Side-chain substitutions in a minibinder against ZapA

A tyrosine stands on a helix of the bacterial cell division protein ZapA, just past a run of acidic residues, placing an aromatic ring beside a patch of negative charge. ZapA is the target here, and the binder is a helical miniprotein of 92 residues.

Target sequence: MRSVEVQILGQSYAIKTDEDEAYIKSLAGYIDEKLKEIYSVAPNINQAKATVMAAFGIADELFKIRMEQENLDKMIEEKTRILSGLLE

Starting binder: NNLTPEERREAIRVKAIDFIQFLNSAIPLFRARRAELAEDIRRGTASPPSSVSGESKRALQRAFNKVLDAYDKRIEDYKALIGILERMLAGL

All structures are computed, and every verdict on binding rests on a prediction, with nothing measured. Each variant carries one substitution in the parent sequence, the best design up to that point, and replaces it only by ranking higher.

A16->G, in the binder's first helix, leaves the predicted hold on the target as it was. The starting design cannot be placed reliably on ZapA, and in the variant the glycine only grazes target L83.

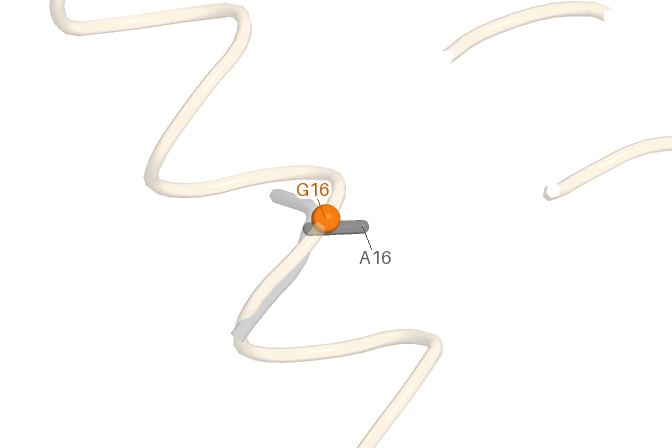
A16->G, with the old side chain in gray and the new residue in orange; target residues, blue in other close-ups, are too distant to be drawn. In every panel, a dashed line is a polar contact in that particular model; the text counts only contacts that most of the models share.

R33->Y, also in the first helix, is predicted to preserve the affinity of the parent sequence. Whether this side chain is charged or aromatic, the binder's placement remains uncertain, so there are no contacts to compare.

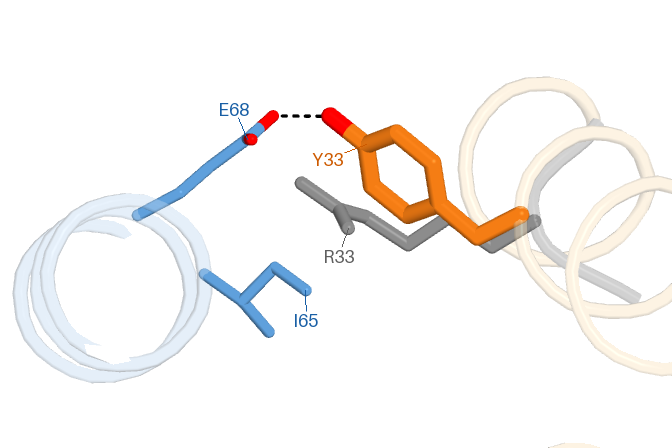
R33->Y, with target I65 and E68.

For the F30->L variant, modelled binding is far stronger than that of the parent sequence. The binder now takes a definite position, with L30 of its first helix resting against target L72. Leucine keeps the site hydrophobic while being smaller and more flexible, which suggests that the phenyl ring hinders a close approach. The substitution is carried forward.

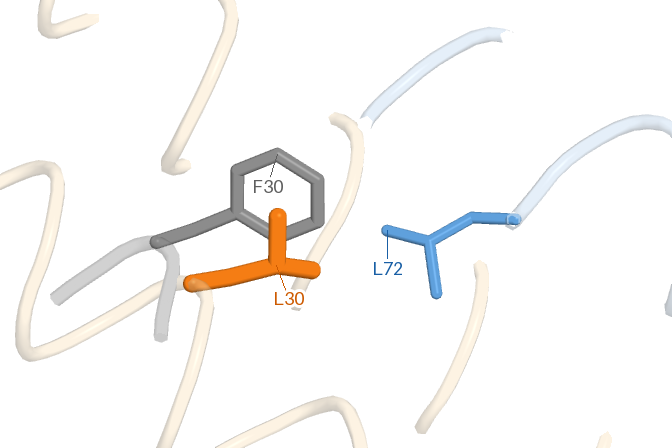
F30->L, with target L72.

When F22->V is introduced into the parent sequence, predicted binding declines sharply. F22, in the first helix, lies against target L72, M75, I76 and K79, spanning successive helical turns. With valine, the complex no longer has a dependable arrangement. A short, branched side chain probably cannot cover this broad, largely nonpolar patch, and the phenylalanine stays.

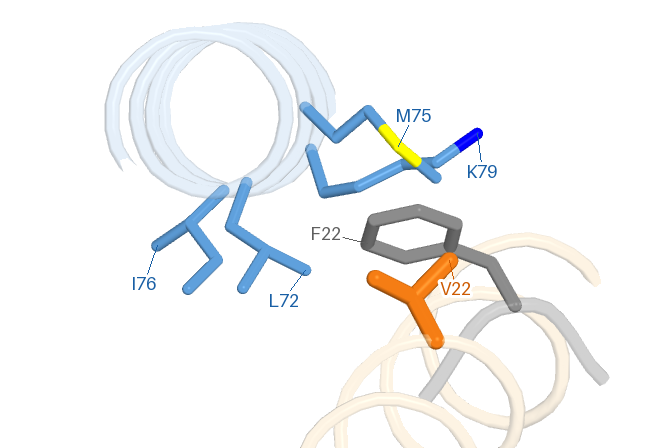
F22->V, with target L72, M75, I76 and K79.

One would expect the A63->K variant to bind more tightly than the parent sequence. Alanine, in the second helix, only brushes target Y23, whereas lysine packs against it and forms a salt bridge with target E19. Lysine seems suited to both neighbours, offering a hydrocarbon stem to the ring and a positive tip to the acid. Elsewhere, binder S51 gains a hydrogen bond to target K25, binder V52 meets target A22, and binder R33 shifts its packing from target E68 to I65, while binder L60 leaves target S26. K63 is retained.

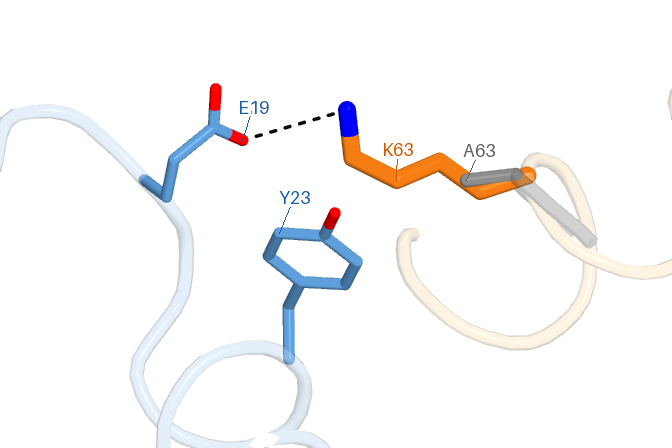
A63->K, with target E19 and Y23 and the old binder superimposed on the new pose.

F22->Y leaves the computed grip on ZapA about where it was. Tyrosine covers target L72, M75, I76 and K79, just as phenylalanine does. Set beside the valine result, this suggests that the large ring matters and the hydroxyl adds little.

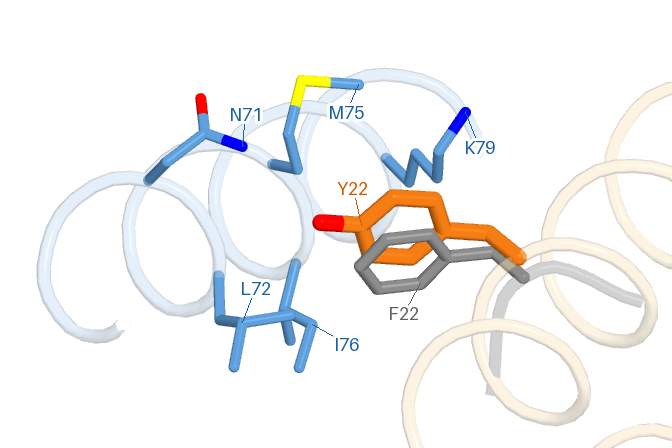
F22->Y, with target N71, L72, M75, I76 and K79.

I12->L, early in the first helix, is predicted to maintain affinity. Both isomers sit against target L86 and L87, so the position of the branch appears unimportant. Added packing of binder R8 on target L86 and binder F19 on target L83 brings no clear advantage.

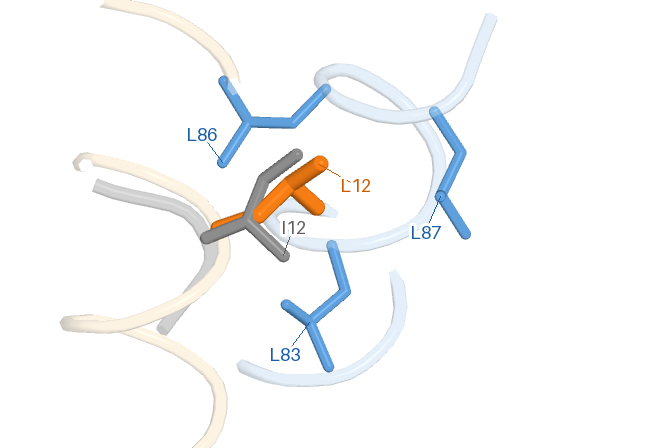
I12->L, with target L83, L86 and L87.

The modelled binding of the V52->D variant is on par with that of the parent sequence. Valine, in the loop between the binder's helices, touches target E21 and A22. Aspartate finds no lasting partner, and the hydrogen bond from binder S51 to target K25 disappears. These loop contacts seem dispensable.

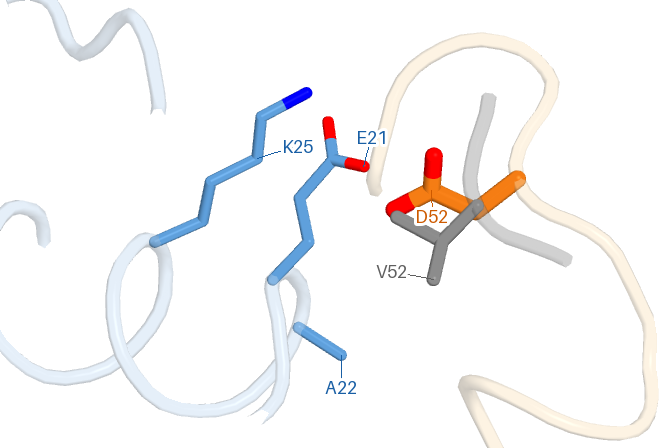
V52->D, with target E21, A22 and K25.

When Y78->L is introduced into the second helix, predicted binding holds steady. Tyrosine leans on target I76, while leucine leans on target L72, and binder F22 also loses its contact with I76. One nonpolar contact may be standing in for the others.

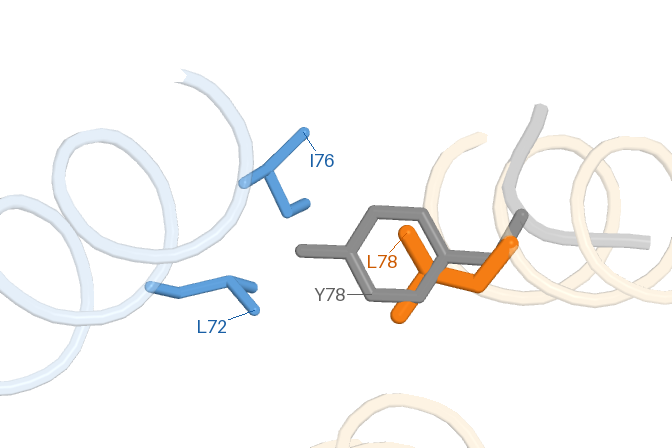
Y78->L, with target L72 and I76.

The G44->E variant is expected to bind about as tightly as the parent sequence. Glycine, near the end of the first helix, skims target K25, S26, G29 and Y30. Glutamate packs against Y30 but brings its charge close to target E33. Binder D40 meanwhile loses target Y30, and binder R33 loses target I65, so gains and costs plausibly cancel.

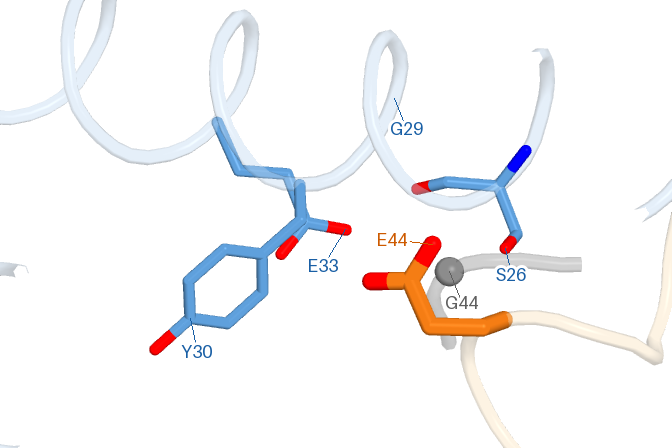
G44->E, with target S26, G29, Y30 and E33.

L23->I leaves the binder's predicted hold essentially unchanged. Leucine, in the first helix, rests on target I76, which isoleucine scarcely reaches. The lighter contact may be tolerated because other binder side chains also cover that residue, and binder R74 gains a hydrogen bond to the backbone of target Q69.

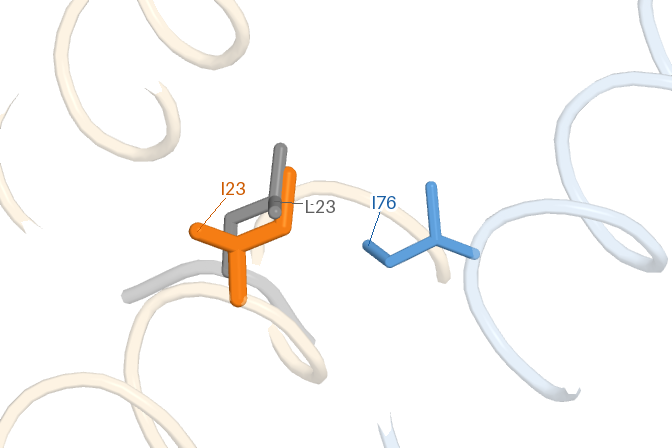
L23->I, with target I76.

K15->A is predicted to preserve affinity for the target. The long lysine side chain extends from the first helix to target I82 and L86, whereas alanine contacts target L83. Neither length nor charge appears necessary here.

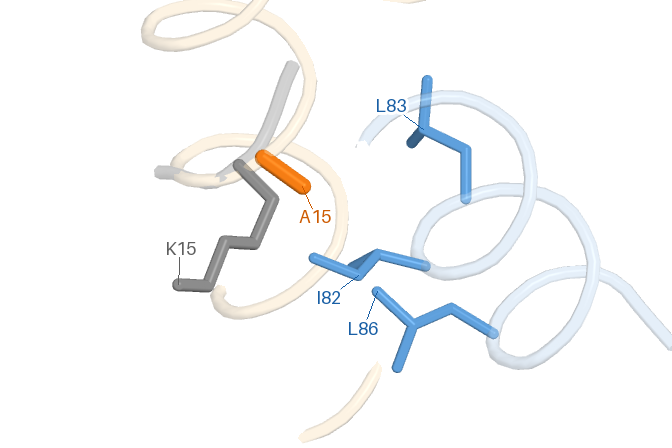
K15->A, with target I82, L83 and L86.

In the L60->A variant, computed binding is stronger than that of the parent sequence. Both side chains pack from the second helix against target A22 and Y23, and the new contacts arise nearby. Binder K63 adds a salt bridge with target D20, binder S56 forms a hydrogen bond to the backbone of target E21, and binder V52 meets target K25. The smaller residue probably lets the helix settle closer. A60 joins the parent sequence.

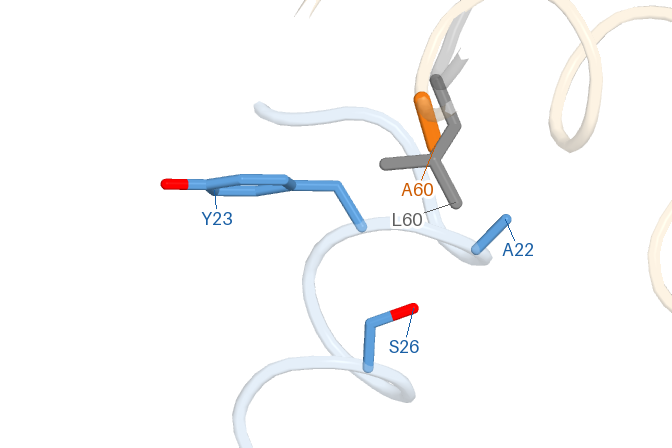
L60->A, with target A22, Y23 and S26.

With K15->H in the parent sequence, modelled binding holds steady. Histidine keeps the lysine's contacts with target I82 and L86 and adds target L83, but the wider coverage yields no evident benefit.

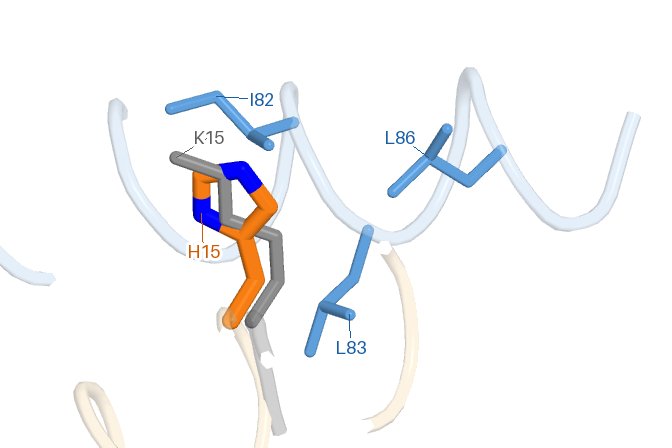
K15->H, with target I82, L83 and L86.

One would expect the A59->K variant to bind just as tightly as the parent sequence. Alanine, in the second helix, makes glancing contact with target D20, and lysine packs against it. Despite the opposite charges, no salt bridge forms, and the one from binder K63 to D20 is lost. The neighbouring lysines may compete for the same acid.

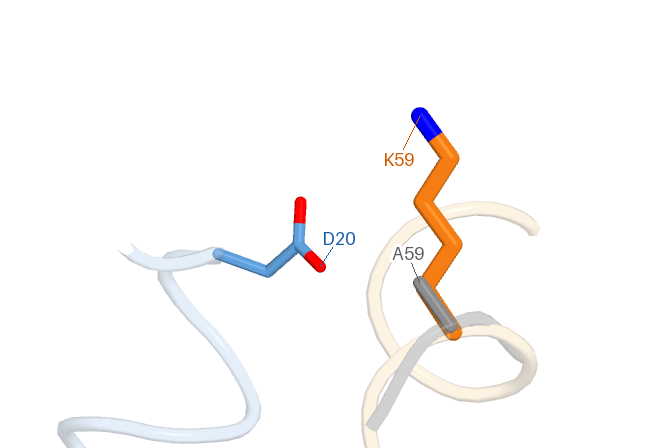
A59->K, with target D20.

K15->A, now in the parent sequence containing A60, again leaves the predicted hold as it was. Contact moves from target I82 and L86 to L83 as before, and binder M88 parts from target L87 without apparent cost.

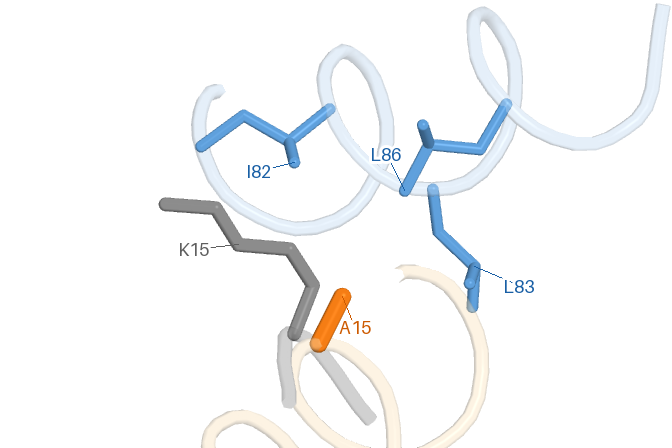
K15->A, shown beside target I82, L83 and L86.

K63->Y is predicted to reduce affinity relative to the parent sequence. Tyrosine still lies against target Y23 but gives up the salt bridges with target E19 and D20. This points to charge as an important part of the lysine's contribution, and K63 stays.

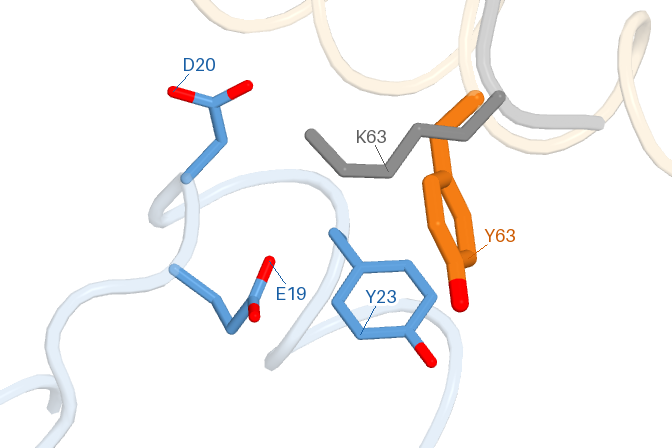
K63->Y, with target E19, D20 and Y23.

The P48->V variant shows stronger modelled binding than the parent sequence. Proline, in the binder's loop, has no consistent contact with ZapA, while valine packs against target K25 and S26. Binder T45 gains a hydrogen bond to target S26 and binder K57 meets target A22, although binder V52 loses target K25. Both the new packing and release from proline's backbone constraint may contribute. The substitution is kept.

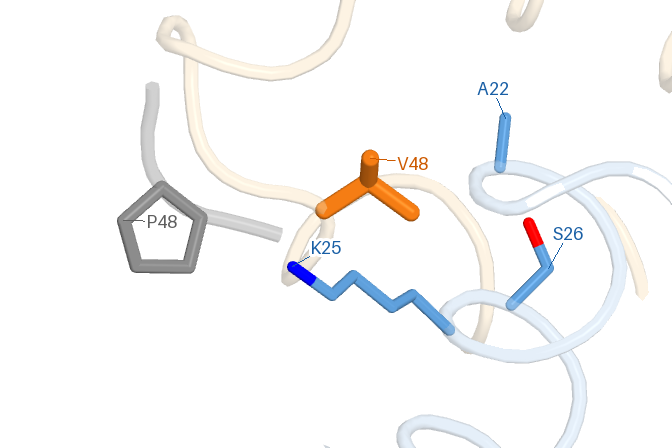
P48->V, with target A22, K25 and S26 and the old binder superimposed on the new pose.

When A59->K is introduced into this parent sequence, predicted binding stays level. Alanine already packs against target D20, and lysine does no more. A nearby opposite charge does not by itself ensure a salt bridge.

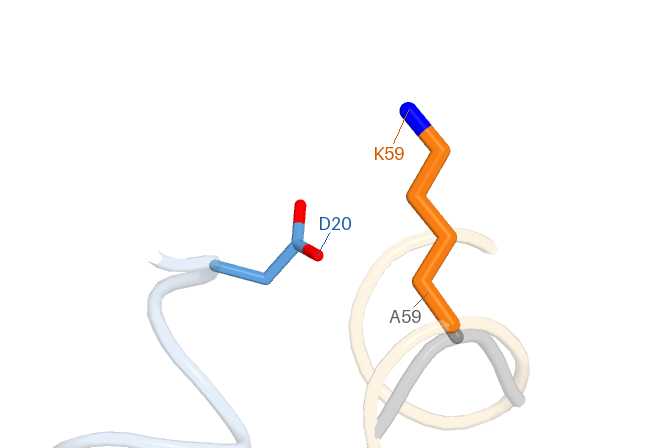
A59->K, shown beside target D20.

The best design of the series combines F30->L, A63->K, L60->A and P48->V. It ranks far above the start, and its interface is predicted with confidence.

Final binder: NNLTPEERREAIRVKAIDFIQFLNSAIPLLRARRAELAEDIRRGTASVPSSVSGESKRAAQRKFNKVLDAYDKRIEDYKALIGILERMLAGL

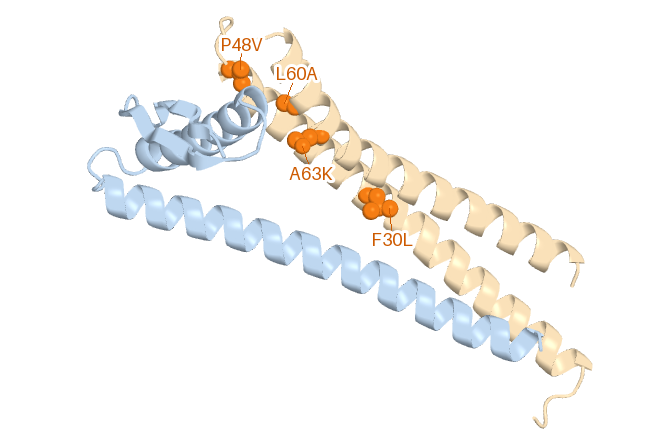
The whole final complex, with the target in pale blue, the binder in pale orange and the side chains that differ from the start as orange spheres.

The predictions favor a binder that engages two regions of ZapA. Along the hydrophobic helical face from target L72 to L87, they favor an aromatic ring at binder position 22, either phenylalanine or tyrosine, and leucine at position 30. Binder positions 12, 23 and 78 extend this packing and accept the nonpolar replacements tried, while position 15 tolerates lysine, alanine or histidine. Salt bridges flank the face in the final model, from binder D18 to target K79 and from binder R74 to target D73, though no variant tests them.

Around target Y23, the predictions favor lysine at binder position 63 to reach the acidic loop, a small alanine at position 60, and valine over proline at position 48, against target K25 and S26. They weigh against shrinking position 22 to valine, placing phenylalanine at 30 or leucine at 60, and giving up the positive charge at 63.